The binder covers an exposed β-strand and a neighbouring, largely hydrophobic helix face on the lactose phosphotransferase system repressor from Spiroplasma.

Target sequence: MHRVERKNLLLSYLCKNSFHEMNHVLDFVNDYEISSTTARRDLKELEKEGIISMSYGGIHFLGLSNKACSIDLMHRNRNYDLKMIIANKANELIEPNDVLFVGSGSTCELFVSQITKPVKIVTNSLRILQLAKDNPNVQYHVLFGGKLRDKSQSFYGSFCEESLSLIQFAKVIISASNVDEEGYVYKSNEEEGRVELAALARVQTKILLVDSTKFNSVGFFKFTSLPTFTNIVTDKPEVFQTIASSAKVI

Starting minibinder, 67 residues: MKKIEDKIIIESNNEISEEEAKKLFEKAKEIFKRSVKKEKPGNIKFYIYKSKDGKMIVFLFIYEEKD

Predicted starting complex, target first:
């Protein structure tokens, strides 16, 4: 199991209660074939980050404790292997010293975590910002803030949209919640989608990250369509090739 | 009483140029002023925060509606 996936799993368990017995945490991760040695190392890293505090025989969760947080972290692990394939393919499309707008979403998060070339990132996502800070290959990162949507940890609003003009970026990398049979692309929230539309309007290179499980479904906000994008990065190109004739599907 | 807070966070592996930060700050101030122009009369405040190592700068913009 990849480190990012293990961290999400641990956090999804830990955020449910303010205190955990070490044996219970180790039993939980053992169901996912994570050794006690690996789990203890991961917990030490979380303690170094200030997310937990370890004491004799137990773990105190210092972050925000709520059930919605646990559900969100579990959703981020869905189709992790497919998202990792996409993240690695998408990294072939960037060049050293690129300035990238990166949108919100777990596939975009994995993309940032896998960057090995020196780049600069602009975003409206707190999660992308944190991953950019943790990746030494991201030389410079900017968060455009505004009104915060707690569920996604992303900023939105007219200040956020207009602030995109402050920094020139060459490529936009975003994800989708759904793609329907006609090639319409959906986002889960209109206001966050507006920020990403504003970013798309500023560049020629428009990259969609989408796994095959998102196909043949409708979402909440009809955001745009597949012809908008110059590149579609997916685990199954054959699923999207016939409905995205203008884009390079990889 | 309505309050609007917007921010920009800039971080770099190297110390951030004072000149570049000032140029960005002035442009961001104009964007914020424009974004709150349609609101009722109010007080507008602008802040720059810089980390000790010079690698992080935060612009903070605040509008507060007058009573």
């Amino acid at each position: 199991m990849h480190r990012v996936e293990r961290k999400n799993l641990l956090l999804s368990y830990l955020c449910k209660n303010s205190f955990h017995e070490m044996n219970h945490v180790l039993d939980f991760v053992n169901d996912y074939e994570i050794s006690s040695t690996t789990a203890r190392r991961d917990l030490k890293e979380l303690e170094k980050e200030g997310i937990i505090s370890m004491s004799y025989g137990g773990i105190h969760f210092l972050g925000l404790s709520n059930k919605a947080c646990s559900i969100d972290l579990m959703h981020r692990n869905r189709n992790y292997d497919l998202k990792m394939i996409i993240a690695n393919k998408a990294n072939e499309l960037i060049e050293p010293n690129d300035v990238l707008f990166v949108g919100s979403g777990s596939t975009c998060e994995l993309f940032v975590s896998q960057i090995t070339k020196p780049v600069k990132i602009v975003t409206n996502s707190l999660r992308i910002l944190q991953l950019a800070k943790d990746n030494p290959n991201v030389q410079y990162h900017v968060l455009f803030g505004g009104k915060l949507r707690d569920k996604s940890q992303s900023f939105y609003g007219s200040f956020c949209e207009e602030s995109l003009s402050l920094i020139q970026f060459a490529k936009v990398i975003i994800s989708a919640s759904n793609v329907d049979e006609e090639g319409y692309v959906y986002k889960s929230n209109e206001e966050e989608g507006r920020v990403e539309l504003a970013a798309l309007a500023r560049v020629q290179t428009k990259i969609l990250l989408v796994d095959s499980t998102k196909f043949n479904s409708v979402g909440f906000f009809k955001f745009t369509s597949l012809p908008t994008f110059t590149n579609i990065v997916t685990d199954k190109p054959e699923v999207f090739q016939t409905i995205a004739s203008s884009a390079k599907v990889i | 009483m309505k309050k609007i807070e917007d921010k920009i966070i800039i971080e770099s592996n190297n110390e951030i140029s004072e000149e570049e930060a000032k140029k960005l700050f002035e442009k961001a101030k104009e964007i914020f002023k424009r974004s709150v122009k349609k609101e009722k009369p109010g007080n507008i405040k602008f802040y720059i925060y810089k980390s000790k190592d010079g690698k992080m700068i935060v612009f903070l913009f605040i509008y507060e509606e007058k009573d």

The binder's first strand pairs with the target backbone between Gln139 and Gly145, while its helix lies against target Phe159, Glu162 and Leu166. All structures and binding effects here are computed, not measured, and may be mistaken. Each round alters the template, meaning the best design so far.

## Round 1: Leu24 and Ala28

Model output for Leu24 to Ile with Ala28 to Arg: greatly impaired binding. In the template's helix, Leu24 rests on target Leu166, and Ala28 grazes target Phe159 and Leu166. The variant cannot be placed reliably. A long, charged arginine may fit this hydrophobic spot poorly, though neither change is tested alone.

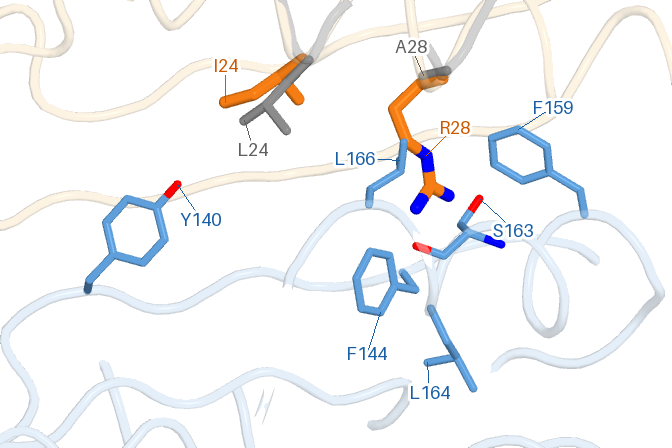
Leu24 to Ile and Ala28 to Arg overlaid on the template pose, with old side chains gray, new ones orange, and target residues, including Phe159 and Leu166, blue. The close-ups each come from a single predicted structure, whose polar contacts are dashed; only those that persist from model to model count as bonds in the text.

## Round 2: Glu11 and Asn13

With Glu11 to Trp and Asn13 to Thr, the binder is predicted to bind more weakly than the template. Tryptophan reaches target Leu129 but gives up the salt bridge to target Lys133 and the side-chain hydrogen bond to target His141. Thr13 still holds target Gln139, so the polar losses at position 11 are the likelier cause.

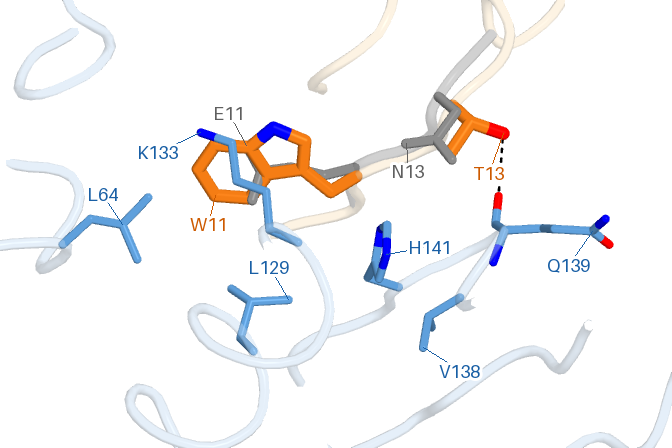
Glu11 to Trp and Asn13 to Thr, with target Leu129, Lys133, Gln139 and His141.

## Round 3: Ile8 and Glu11

It seems that Ile8 to Thr with Glu11 to Leu is very unfavorable to predicted binding. Ile8's packing against target Phe144 and Phe159 disappears, and the binder shifts. Thr8 takes over Lys7's backbone bond to target Gly145, and Leu11 meets target Val142 instead of His141, suggesting that the strand slips out of register.

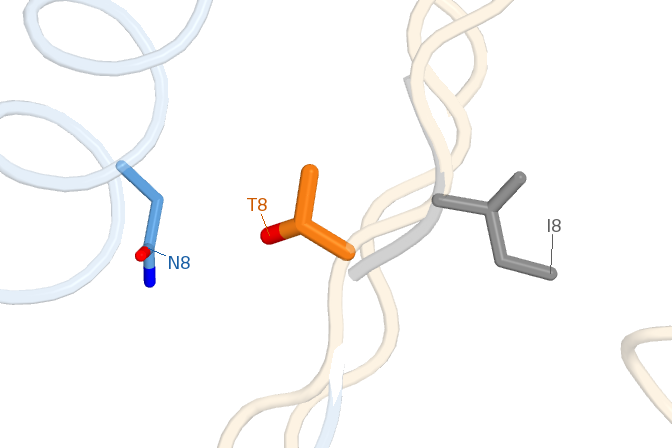
Ile8 to Thr, with target Asn8.

## Round 4: Ile8 and Leu24

Model output for Ile8 to Pro with Leu24 to Ile: severely impaired binding. Both original residues touch the target's hydrophobic face, and no dependable pose emerges without them. Proline lacks a backbone NH and plausibly distorts the pairing strand, although Ile24, also present in round 1, may contribute.

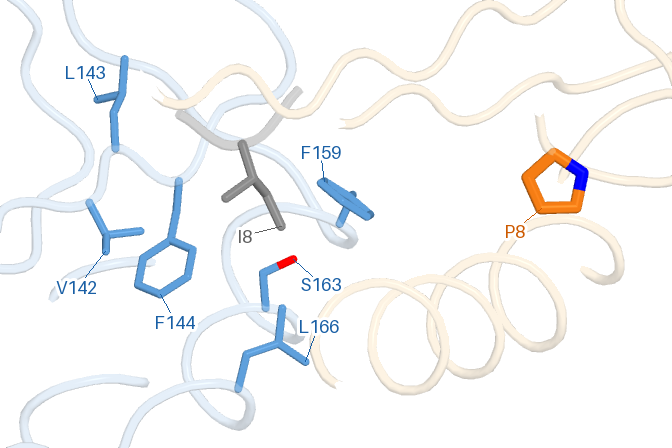
Ile8 to Pro overlaid on the template pose, with target Phe144 and Phe159.

## Round 5: Asp6 and Lys7

With Asp6 to Phe and Lys7 to Ile, the binder is predicted to bind more strongly than the template. The pose shifts, and where Asp6 touches only target Phe159, Phe6 also covers target Gly146 and Lys147. Ile7 keeps the backbone bond to target Gly145. The ring's broader packing may explain the gain, but the changes are not separated. Both enter the template.

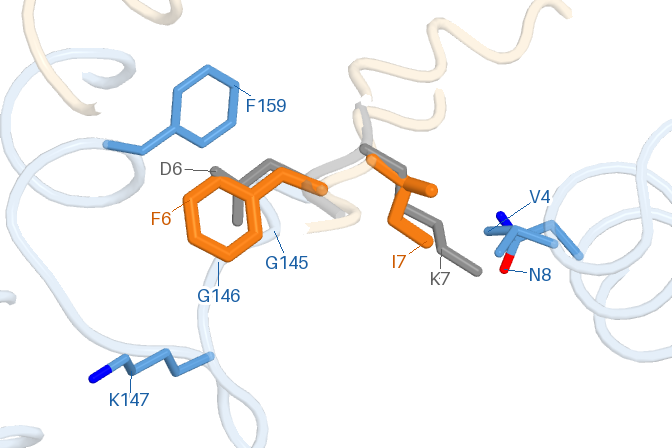
Asp6 to Phe and Lys7 to Ile, with target Gly145, Gly146, Lys147 and Phe159.

## Round 6: Phe6 and Tyr49

Placed in the template, Phe6 to Met with Tyr49 to Phe seems highly unfavorable to modelled binding. Methionine keeps target Gly146 and Phe159 but misses Lys147. Position 49 lets go of target Glu5, and binder Ile8 leaves target Phe144. A flexible chain may be a poor substitute for the flat ring at position 6.

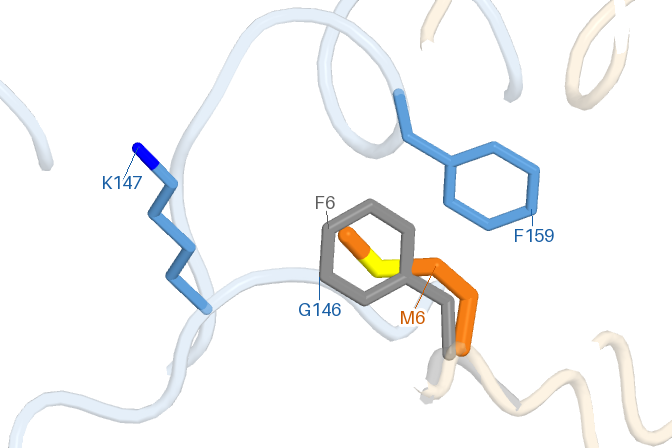
Phe6 to Met, with target Gly146, Lys147 and Phe159.

## Round 7: Phe6 and Lys52

Model output for Phe6 to Leu with Lys52 to Gly: greatly impaired binding. Leucine also misses target Lys147, and binder Ile8 again leaves target Phe144, although Ala28 gains target Leu166. Glycine removes a contact with target Asp31 and may loosen the binder's loop, so either change could be responsible.

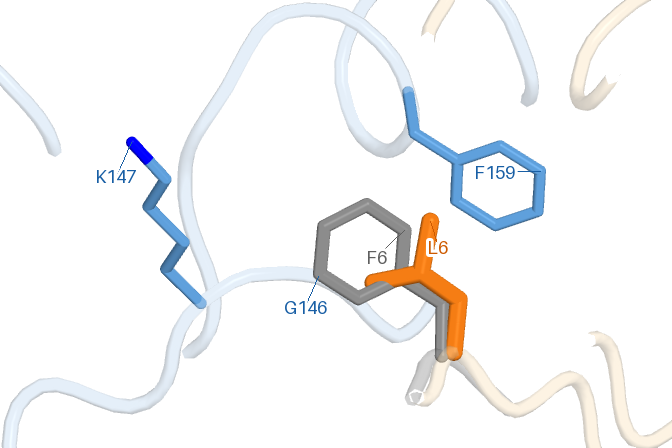
Phe6 to Leu, with target Gly146, Lys147 and Phe159.

## Round 8: Ile9 and Ser12

With Ile9 to Met and Ser12 to Tyr, the binder is expected to bind far more weakly than the template. Ile9 pairs with target Leu143 and Ser12 sits against target Tyr140, whereas the variant has no trustworthy placement. Losing a strand-favoring isoleucine or crowding position 12 could each disturb the pairing.

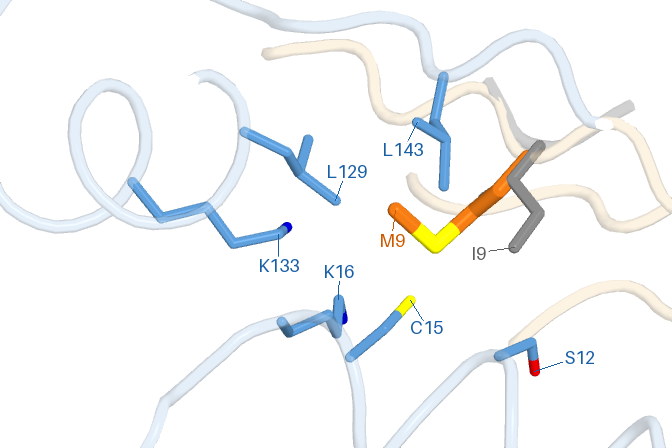
Ile9 to Met, with target Leu129 and Leu143.

## Round 9: Glu11 and Ala28

It seems that Glu11 to Arg with Ala28 to Ile is strongly unfavorable to computed binding. Arginine keeps the backbone pairing with target His141 but loses the side-chain hydrogen bond, along with the salt bridge to target Lys133. Ile28 presses on target Phe159 and Leu166, yet binder Phe6, Leu24 and Phe61 lose contacts, perhaps because the added bulk props the surfaces apart.

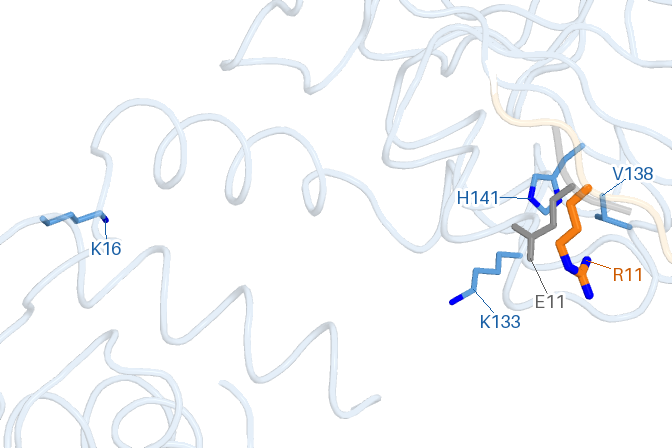
Glu11 to Arg, with target Lys133 and His141.

## Round 10: Tyr49 and Met56

Model output for Tyr49 to Glu with Met56 to Leu: improved binding. The old residues, on the second and third strands, touch target Glu5 and Ser12 respectively. Neither replacement makes a lasting contact, and binder Ile8 loses target Phe144, so the contacts do not explain the gain. Both changes carry forward.

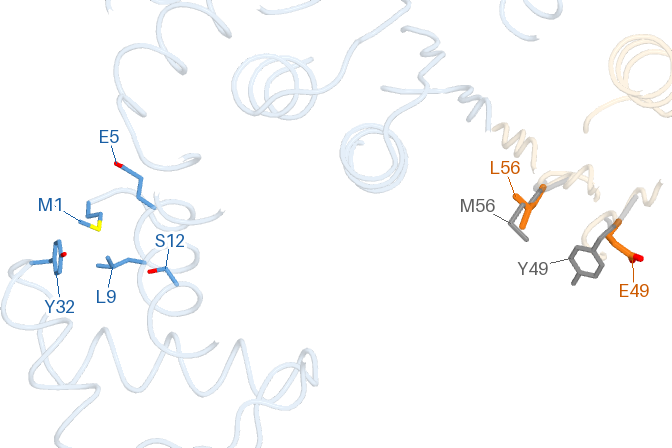
Tyr49 to Glu and Met56 to Leu, with target Met1, Glu5 and Ser12.

## Round 11: Lys22 and Val58

With Lys22 to Glu and Val58 to Arg, the binder is predicted to bind more strongly than the template. Unlike valine, Arg58 reaches from the third strand to form a salt bridge with target Glu5. The binder's own Glu5 gains a hydrogen bond to target His2 and a salt bridge to target Arg3, and Ile7 also meets that histidine. Helix position 22 has no stable contact either way, making arginine the likelier contributor. The template takes both changes.

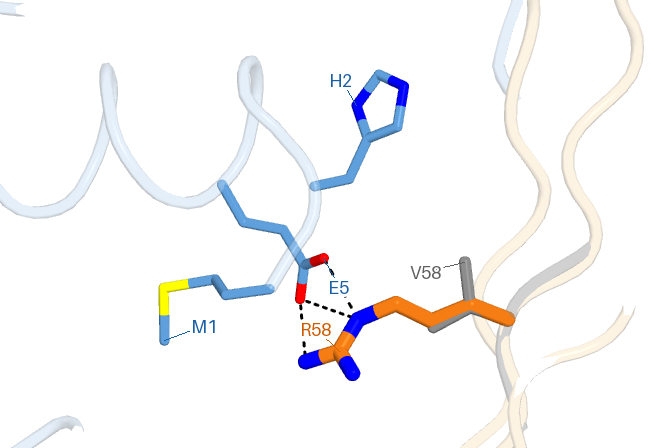
Val58 to Arg, with target Met1, His2 and Glu5.

## Round 12: Phe6 and Arg34

Phe6 to Leu with Arg34 to Lys appears very unfavorable to predicted binding. Leucine again falls short of target Lys147, and binder Glu5 loses its hydrogen bond to target His2. Lysine keeps the positive charge on the helix but not the salt bridge to target Glu162, possibly because it is shorter than arginine.

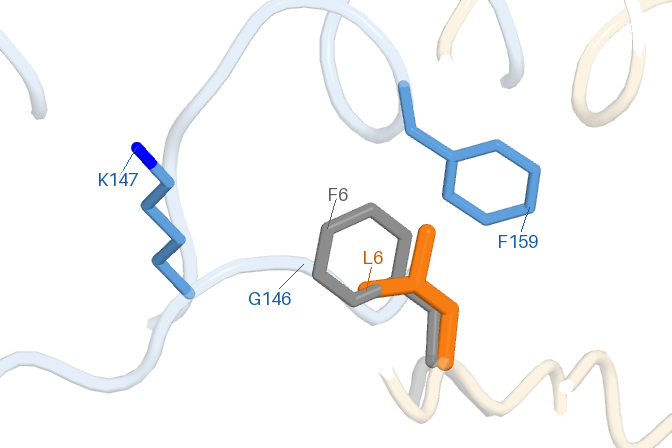
Phe6 to Leu, beside target Gly146, Lys147 and Phe159.

## Round 13: Asn13 and Glu49

Model output for Asn13 to Met with Glu49 to Lys: essentially unaltered binding. Met13 preserves the backbone bond and packing with target Gln139. Glu49 only brushes target Met1, which may be why reversing its charge is tolerated, even though Arg58 loses its packing against target Glu5. The template stays.

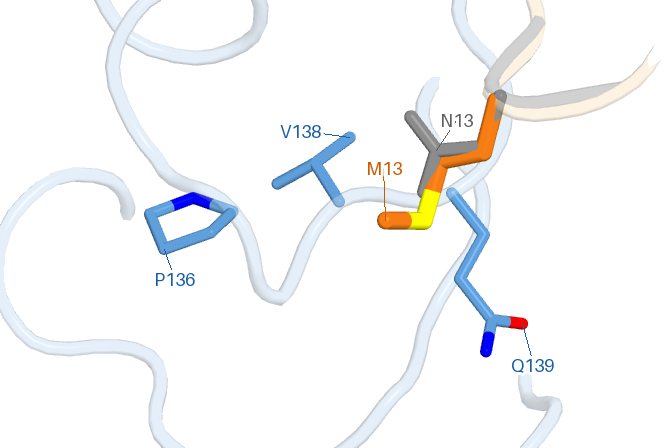
Asn13 to Met, with target Pro136, Val138 and Gln139.

## Round 14: Glu11 and Glu49

With Glu11 to Ser and Glu49 to Asp, the binder is predicted to bind about as strongly as the template. Serine loses the salt bridge to target Lys133 but still hydrogen-bonds to target His141, while Asp49 makes no persistent contact. New contacts with target Leu129, Pro136 and Gln139 may offset losses at binder Glu20 and Arg58. The Lys133 bridge thus looks dispensable here. Neither change is kept.

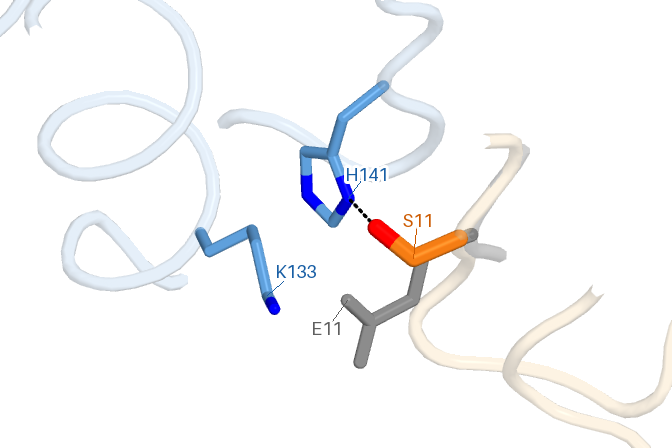
Glu11 to Ser, with target Lys133 and His141.

## Round 15: Ser12 and Ile31

It seems that Ser12 to Ile with Ile31 to Asn is highly unfavorable to modelled binding. Ile31 spans target Phe159, Glu162 and Leu166 in the template, and the variant finds no reliable pose. A polar amide probably suits that patch badly, though a bulkier residue beside target Tyr140 could also hurt.

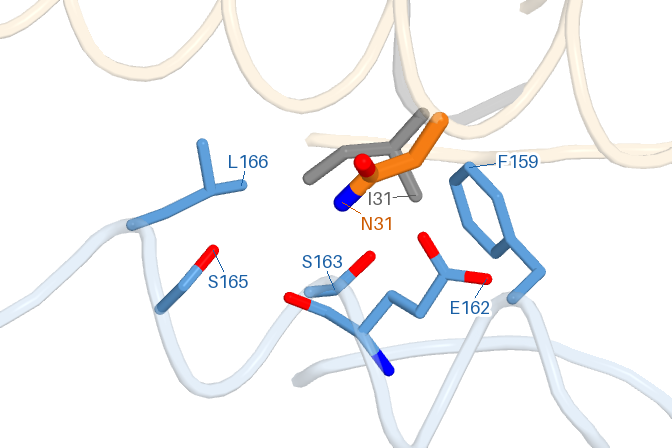
Ile31 to Asn overlaid on the template pose, with target Phe159, Glu162 and Leu166.

## Round 16: Glu11 and Arg58

Model output for Glu11 to Asn with Arg58 to Tyr: severely impaired binding. The binder shifts, and Asn11 no longer pairs with target His141. Tyr58 trades the salt bridge to target Glu5 for contacts with target Ser12 and Lys16, and the bonds to target His2 and Arg3 disappear. Releasing two anchors together may explain the large drop.

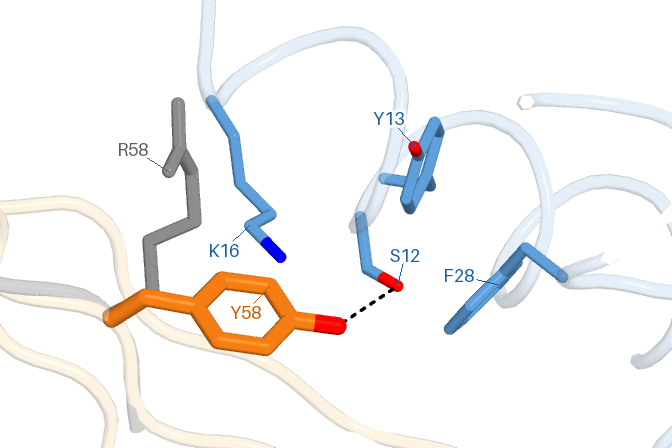
Arg58 to Tyr, with target Ser12 and Lys16.

## Round 17: Ser12 and Leu60

With Ser12 to Glu and Leu60 to Tyr, the binder is expected to bind more weakly than the template. Position 12 moves from target Tyr140 to His141, and position 60 loses target His2. Binder Glu20 and Glu5 also lose their polar bonds in these regions, suggesting that both larger side chains unsettle their surroundings.

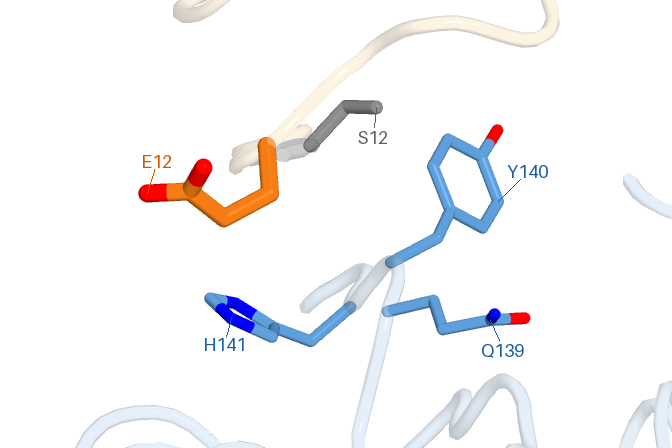
Ser12 to Glu, with target Gln139, Tyr140 and His141.

## Round 18: Glu5 and Phe6

In the template, Glu5 to Lys with Phe6 to Tyr seems unfavorable to predicted binding. Tyrosine retains the ring's contacts with target Gly146, Lys147 and Phe159. Lysine loses target His2 and Arg3, and binder Ile7, Ile9 and Arg58 lose packing nearby. Charge reversal next to target Arg3 is the more plausible cause.

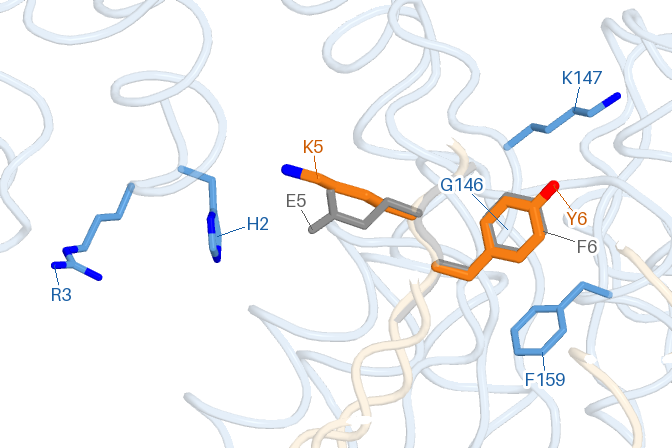
Glu5 to Lys and Phe6 to Tyr, with target His2, Arg3, Lys147 and Phe159.

## What the predictions favor

The best design is the template from round 11, carrying Asp6 to Phe, Lys7 to Ile, Lys22 to Glu, Tyr49 to Glu, Met56 to Leu and Val58 to Arg. Its predicted binding is far better than the start's, and its interface is modelled with confidence.

Final sequence: MKKIEFIIIIESNNEISEEEAEKLFEKAKEIFKRSVKKEKPGNIKFYIEKSKDGKLIRFLFIYEEKD

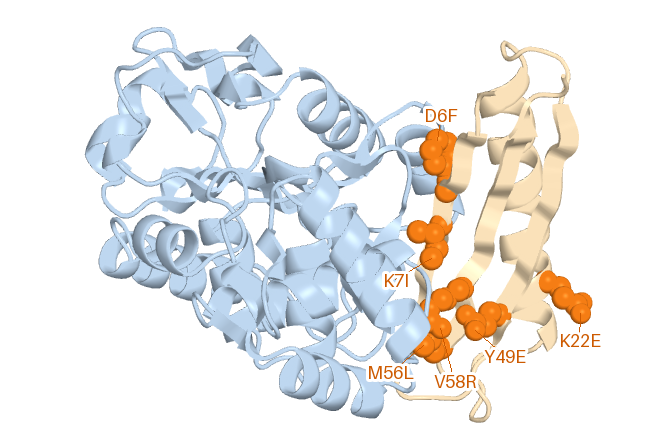
The final complex, with the target pale blue, the binder pale orange, and side chains that differ from the start as orange spheres.

Because changes come in pairs, preferences at single positions are inferences. The predictions favor a first strand paired in register with target Gln139 to Gly145. It carries an aromatic ring at position 6 that reaches target Lys147, isoleucines at 7 to 10, a side chain at 11 that hydrogen-bonds to target His141 (Glu or Ser), and a small serine at 12.

On the binder's helix, they favor hydrophobic Leu24, Ile31 and Phe32 around a small Ala28, covering target Phe159 and Leu166, with Arg34 bridging to target Glu162. At the target's N-terminus they favor complementary charges: binder Glu5 facing target Arg3, and binder Arg58 facing target Glu5. Binder positions 13 and 49 appear more tolerant.

The predictions argue against proline or threonine at 8, aliphatic side chains at 6, added bulk at 12 or 28, a polar residue at 31 and a positive charge at 5.